The target is the SpoIIAA-like protein from Bauldia.

Target sequence: MITEIRNLPGRVLGFSLEGTVAAEDYREVLIPTTEAALKEGHKLRLLIVAGPDFKGYAPGAMWDDTAFGFRHFFDFERVAFVCDNEAYTAAVRTVGLLMPAMVRVFAVKDTDEATAWLAE

Starting binder sequence: HMSPKERRRFAQFVRSKGAAPPGNLEGMIELVADYIEENDDLEDDEREELEDSLEEDREAYAAEQ

Modelled complex:
Amino acid sequence: MITEIRNLPGRVLGFSLEGTVAAEDYREVLIPTTEAALKEGHKLRLLIVAGPDFKGYAPGAMWDDTAFGFRHFFDFERVAFVCDNEAYTAAVRTVGLLMPAMVRVFAVKDTDEATAWLAE
Amino acid sequence: HMSPKERRRFAQFVRSKGAAPPGNLEGMIELVADYIEENDDLEDDEREELEDSLEEDREAYAAEQ
């Protein structure tokens, strides 16, 4: 499940990953919200929170996550990934080395620090 | 730290794959590995940084099994 995080600083768009993330979460929440924000003509700053309840992706959902990333590769200037899972954070760090966006990984306890960094 | 030039080149590489989906963590790692192999122009320190990061990913993935 993907839920939009509200009450973030102006240009920051936030999503919480909870339980199993399915293809409909991308189609119904992540993609429409992101594309609506992009119509304002600004690059985005993205907060992704994958807390302890995050269980991974349902079959097929990784395709939508990957297609979203390829489609919007240049549309983000900062991305904060908030997660305690080592495999997920290591993969995000590796891809982040090559992304045009500045990508940082934060522990769940440091979510406020991630938000502040995105609002800079 | 990758240079802005290498980041742009990777972005071009990703676009050239079209709808080539990684699909999972291993797929994302493989995409980066393919970039390293196909890019003759990586500086030695940039290549080493990426290769070290991939090794860390593989170790972290194995630990989660």

All structures and effects on binding described here are computed predictions, not measurements.

Q: Is the binder's Y35W/L54T double mutation predicted to be beneficial, detrimental or neutral?

A: Detrimental, so the starting design stays. The mutations enlarge an aromatic ring in helix 2 and put a small polar side chain in helix 3. Neither design can be placed reliably on the target, so no contacts explain the drop.

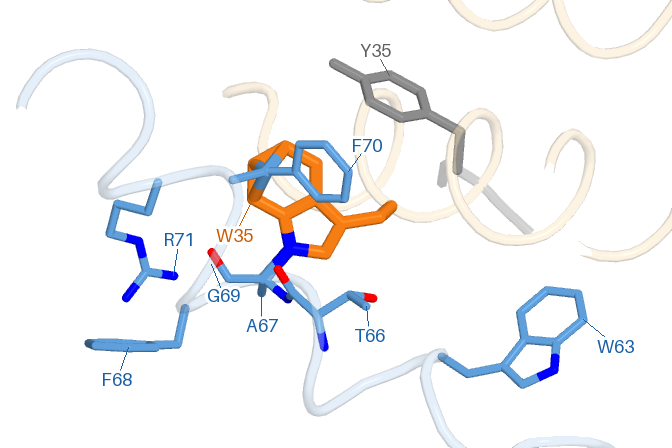
Y35W near target W63, T66 and F70, with the old binder laid onto the new pose, the old side chain gray, the new one orange and target residues blue. These views use one predicted model apiece and draw its polar contacts as dashes; the description keeps to bonds found in a majority of the models.

Q: Is F10T/A11I/P21D likely to harm binding?

A: Yes, it is likely harmful, and it is dropped. Binder helix 1 loses an aromatic ring and a proline while gaining bulk at position 11 and a negative charge at 21. The binding mode remains uncertain, and no single mutation can be blamed.

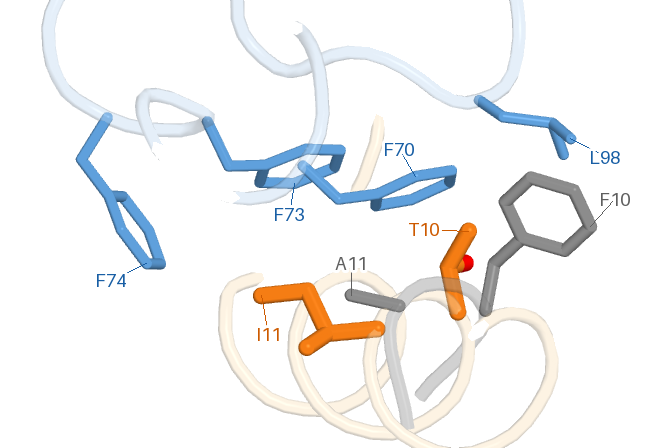
A11I and F10T near target F70, F73, F74 and L98, with the old binder overlaid on the new pose.

Q: Is R7Q/N24I/L50V a predicted upgrade over the starting design?

A: No, it is a downgrade. It removes a positive charge from helix 1, makes the following loop more hydrophobic and shortens a side chain in helix 3. There is still no dependable interface to interpret.

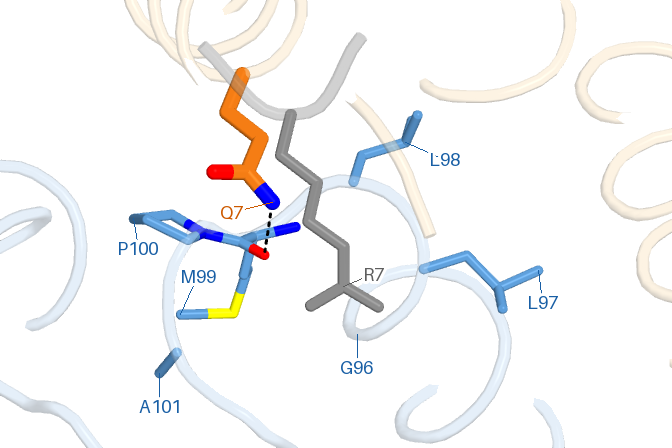
R7Q beside the target stretch from G96 to A101.

Q: Is the F10T/D57L mutant expected to bind worse than the starting design?

A: No, it is about equivalent, and it is not kept. Helix 1 gives up an aromatic ring and helix 3 trades an acid for leucine, but the binder finds no definite placement.

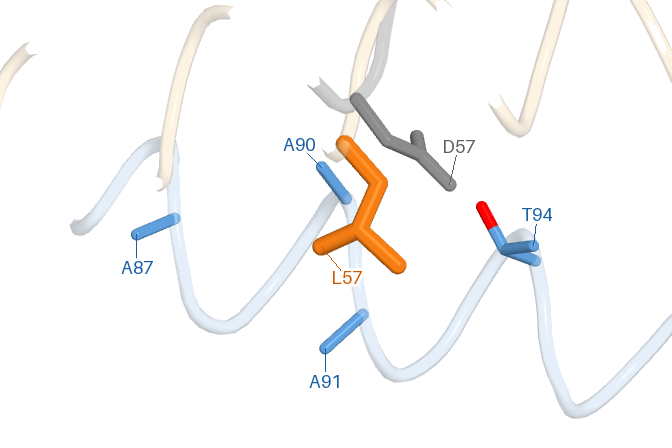
D57L with target A87, A90, A91 and T94.

Q: Which label fits the prediction for V14M/D57L: beneficial, detrimental or neutral?

A: Beneficial, making this the best design so far. The binder now has a defined pose, with M14 in helix 1 against target F70 and L57 in helix 3 against target A90 and A91. Flexible methionine can fit around a ring, and leucine plausibly suits two alanines better than aspartate does. Neither mutation appears alone, so the credit goes to the pair.

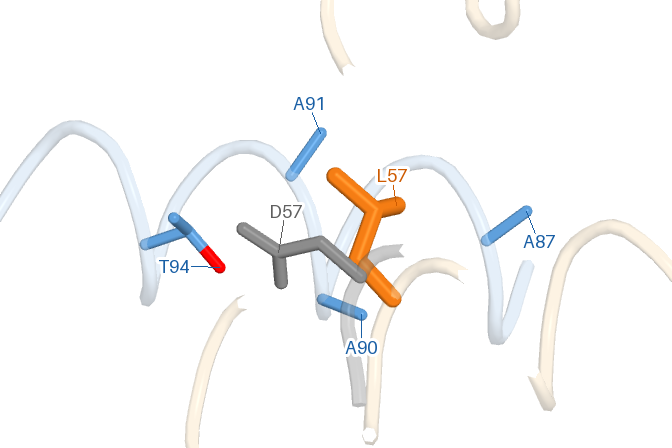
D57L alongside target A87, A90, A91 and T94.

Q: Is adding E49R/Y61M likely to be harmful to binding?

A: Yes, likely very harmful, and both are discarded. In binder helix 3, E49 rests on target L97 and Y61 only grazes target A87. Once the charge is reversed and the ring removed, the pose becomes unreliable. Those modest contacts do not readily explain so large a loss.

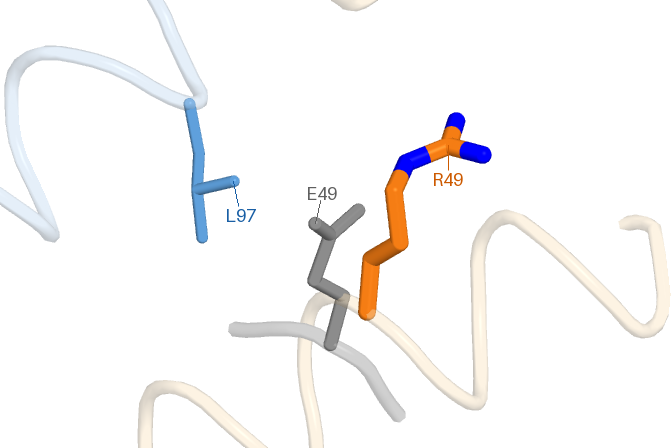
E49R beside target L97.

Q: Is A19G a predicted upgrade over the best design so far?

A: No, it is a sideways move, so alanine stays. A19 in binder helix 1 just brushes target W63, and glycine makes no lasting contact. The methyl group apparently contributes little.

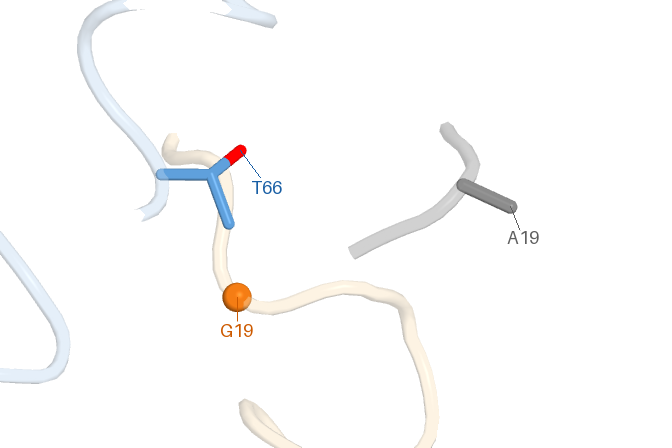
A19G near target T66, with the old binder superimposed on the new pose.

Q: Is the A11G/L25F/Y61F mutant expected to bind worse than the best design so far?

A: Yes, it is worse and is set aside. Beforehand, binder A11 meets target F70, L25 in helix 2 lies against target A87 and Y88, and Y61 skims A87. Afterward, the placement is uncertain. Glycine may loosen helix 1, or phenylalanine may crowd position 25, but the effects cannot be separated.

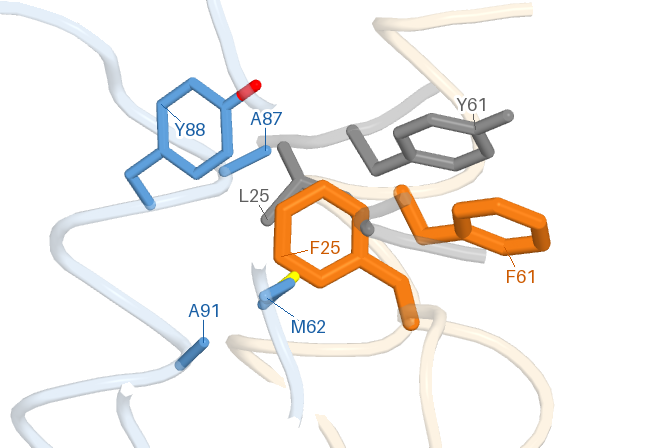
L25F and Y61F with target M62, A87, Y88 and A91.

Q: Is the computed effect of M28V beneficial, detrimental or neutral?

A: Beneficial, and it is carried forward. In binder helix 2, M28 presses against target V95, which valine hardly reaches. Elsewhere, binder P22 gains packing with target T66, and binder L25 with target M62. The shorter side chain may let these nearby residues settle closer.

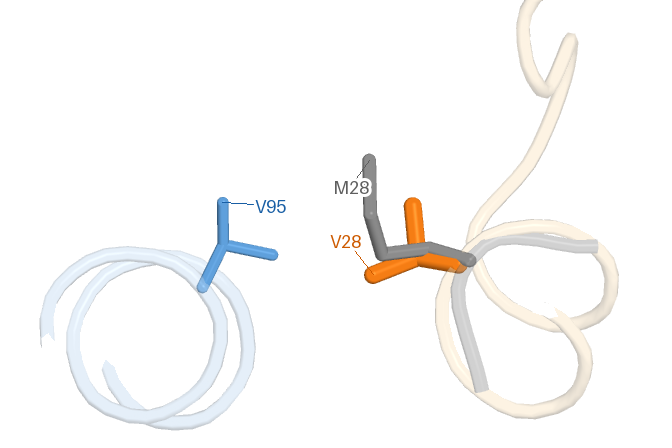
M28V beside target V95, with the old binder overlaid on the new pose.

Q: Is R58E likely to harm binding?

A: No, it is likely neutral, and R58 stays. Neither side chain at this helix 3 position engages the target consistently, which may be why charge reversal is tolerated. Binder L25 loses its contact with target M62 at no evident cost.

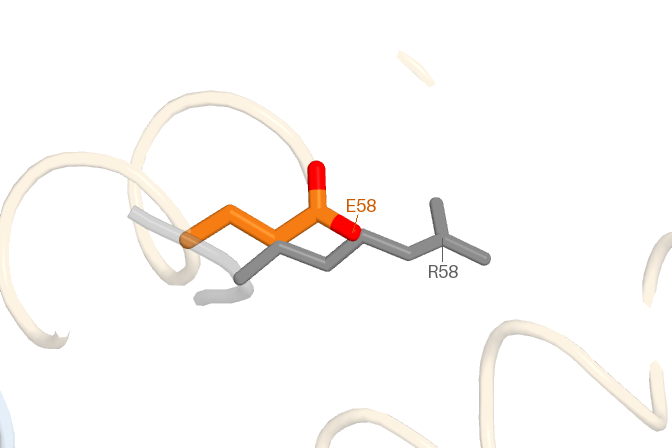
R58E, with no target residue close enough to draw.

Q: Is R7M/Y35F an upgrade in predicted binding?

A: No, it is a sideways move and is not adopted. Binder R7 in helix 1 touches target P100 and hydrogen-bonds to its backbone, whereas methionine offers only packing, against target M99 and P100. In helix 2, either ring at position 35 covers target L98, suggesting that the hydroxyl is dispensable. Binder R15 picks up target F70, while binder P22 and L25 lose packing with target T66 and M62.

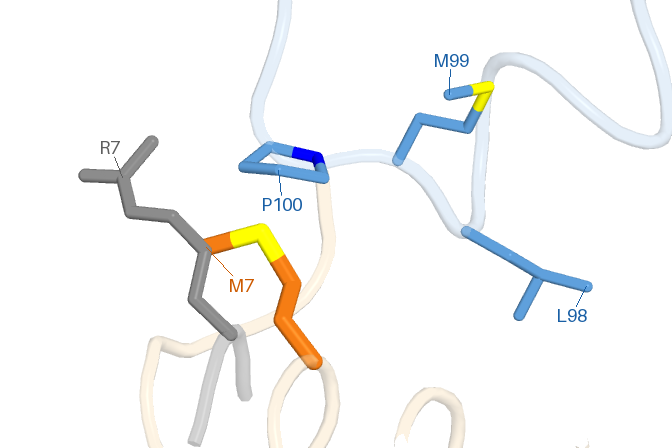
R7M with target L98, M99 and P100.

Q: Is the L57V/Y61Q mutant predicted to bind worse than the best design so far?

A: Yes, far worse, so it is dropped. Binder L57 had covered target A90 and A91, with Y61 at the edge of target A87, and the mutant has no trustworthy pose. Valine is shorter and less suited to a helix than leucine, but losing the ring could also matter.

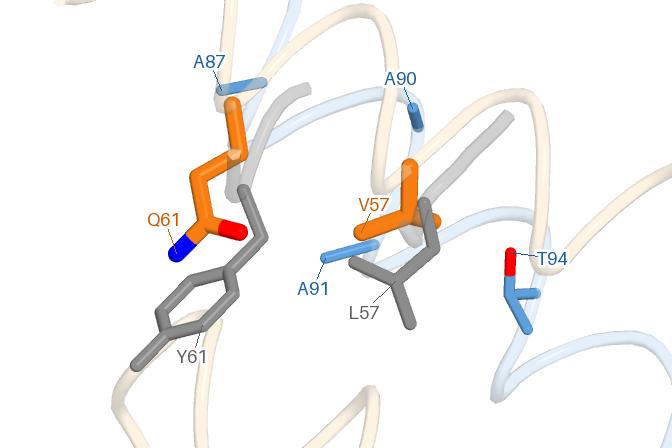
L57V and Y61Q with target A87, A90, A91 and T94.

Q: Is P21T/L57V predicted to be beneficial, detrimental or neutral?

A: Detrimental, and neither is kept. P21 at the end of binder helix 1 nestles among target W63, T66, A67 and F70, while threonine holds no stable contact. Binder V57 still reaches target A90 and A91. Lost nonpolar packing at position 21 is a plausible cause, though not an isolated one, and binder P22, L25 and E64 also lose contacts.

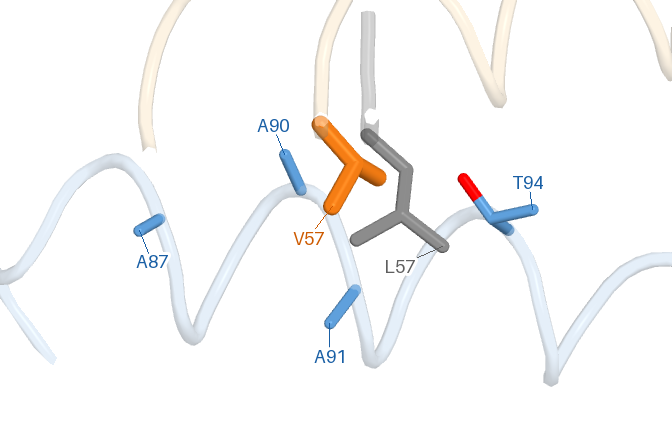
L57V with target A87, A90, A91 and T94.

Q: Is K17F/P21L/P22G likely to be harmful to binding?

A: No, it is likely beneficial, and the mutant becomes the best design so far, in a shifted pose. In binder helix 1, K17 has no regular partner, but F17 lies against target V79 and V95. Binder L21 keeps target W63, trades the proline's other partners for I48, and forms backbone hydrogen bonds to target Y26 and Y57.

Binder G22 makes only glancing contacts, giving up the proline's backbone hydrogen bond to target T66 and its packing with T66 and F70. Binder R9 gains hydrogen bonds to the backbone of target L97 and L98. The larger hydrophobic side chains may reach further toward the target's strands, with glycine allowing the adjustment, but the gain belongs to all three.

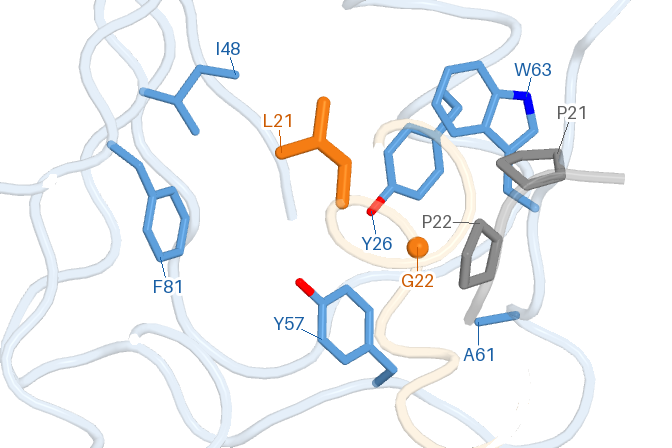
P21L and P22G among target Y26, I48, Y57, W63 and F81, with the old binder laid onto the new pose.

Q: Is L25I a predicted upgrade over the best design so far?

A: No, it is a sideways move, and leucine stays. Binder L25 contacts target A87 and Y88, while isoleucine keeps only Y88. New packing of binder F10 with target F70, and of binder A20 and V28 with target A91, may compensate.

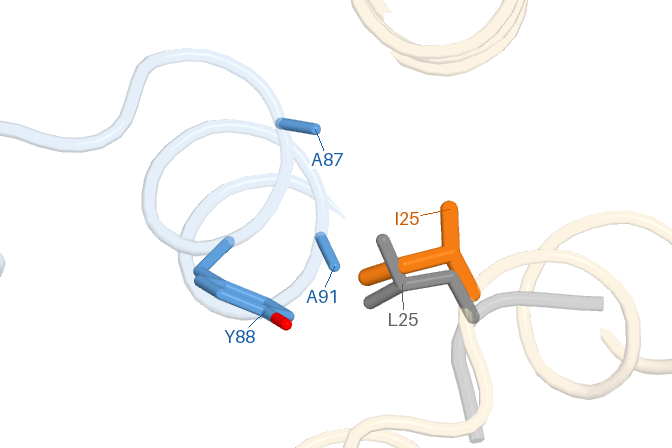
L25I with target A87, Y88 and A91.

Q: Is the M14L/N24F mutant expected to bind worse than the best design so far?

A: Yes, much worse, and it is rejected. The pose shifts, taking binder position 14 from target G69 and F76 to F73 and V79, and loop position 24 from target M62 to Y88, A91 and V92. Binder R9 loses its hydrogen bonds to the target backbone, and binder R7 approaches the like-charged target K43. These costs may outweigh the new hydrophobic packing.

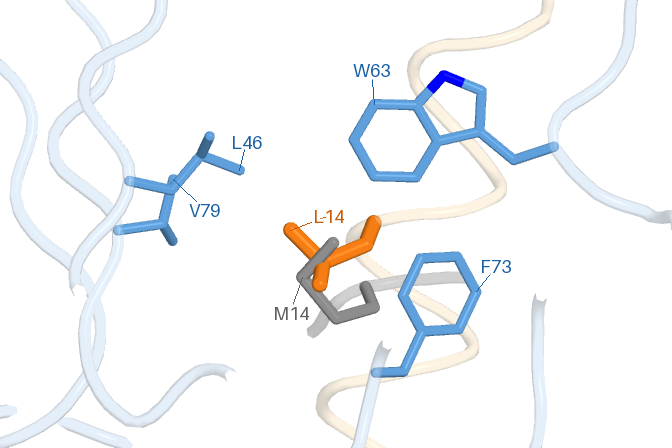
M14L among target L46, W63, F73 and V79, with the old binder superimposed on the new pose.

Q: Which label fits the prediction for F10I/G27K: beneficial, detrimental or neutral?

A: Beneficial, and both are carried forward. Binder F10 touches target F73 and M99, while isoleucine keeps only F73. Binder F13 gains target F73 and binder A20 gains target A91 and V92, although R9 loses its hydrogen bond to target L97. The smaller residue may let helix 1 seat better. Position 27 in helix 2 makes no persistent contact either way, but replacing glycine could stabilize that helix.

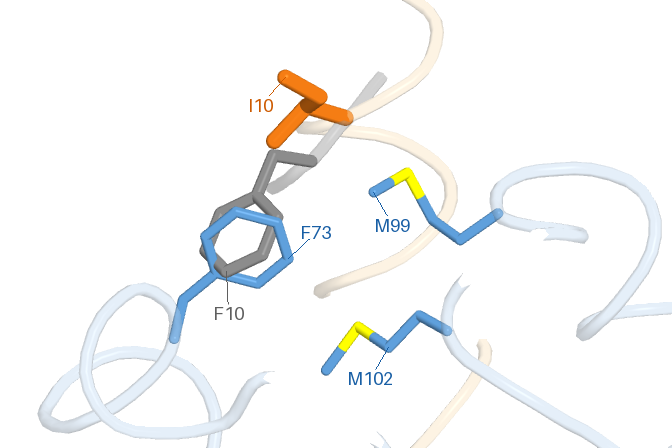
F10I with target F73, M99 and M102.

Q: Is I10T/Y61F likely to harm binding?

A: No, it is likely neutral, and it is not kept. Binder T10 retains target F73 and adds M99. Binder position 61 loses its faint touch on target A87, and binder E49 leaves target L97. In this pose, neither a fully nonpolar residue at 10 nor the hydroxyl at 61 appears essential.

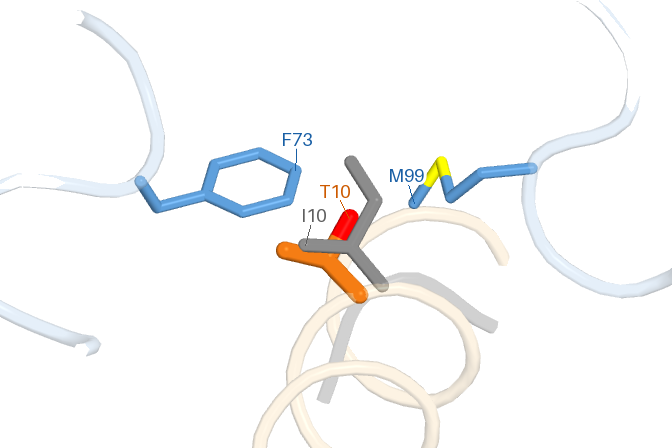
I10T with target F73 and M99.

The best design overall carries F10I, V14M, K17F, P21L, P22G, G27K, M28V and D57L. It is predicted to bind far better than the starting design, with a confidently modelled interface.

Final binder sequence: HMSPKERRRIAQFMRSFGAALGGNLEKVIELVADYIEENDDLEDDEREELEDSLEELREAYAAEQ

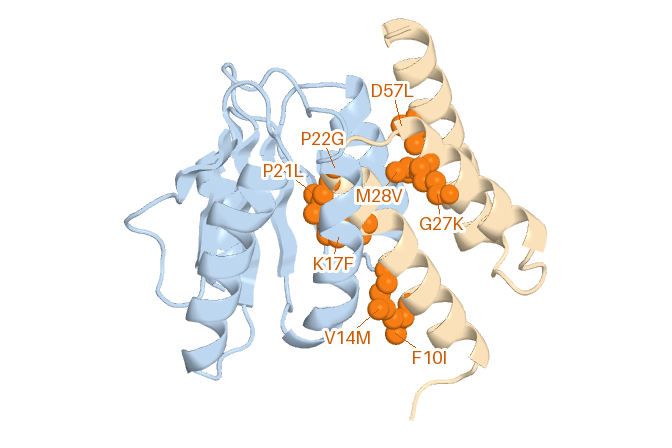
The whole final complex, with the target pale blue, the binder pale orange and side chains that differ from the start as orange spheres.

The predictions favor a binder that covers this target's nonpolar surface with well-fitted hydrophobic side chains. Helix 1 carries much of the interface. Its aromatic F13 meets target F73, V95, L98, M99, M102 and V103, and its F17 reaches target V79, V95 and V103. A flexible methionine at 14 lies against target F70 and F73, a small alanine at 20 against target A91, V92 and V95, and leucine at 21 against target I48 and F81.

The other helices supply aliphatic side chains at 25 and 57 for target A87, Y88, A90 and A91, and a ring at 35 for target L98. Bigger is not always favored: valine beats methionine at 28, and compact isoleucine or threonine serves at 10. Polar residues add hydrogen bonds, from binder R9 to the backbone of target L98, binder S53 to target T94, and binder E64 to target N85.

The predictions argue most strongly against E49R/Y61M, L57V/Y61Q and M14L/N24F, each judged only as a pair. More broadly, they disfavor combinations that strip the packing from position 21, or that add hydrophobic contacts while breaking hydrogen bonds and bringing like charges together.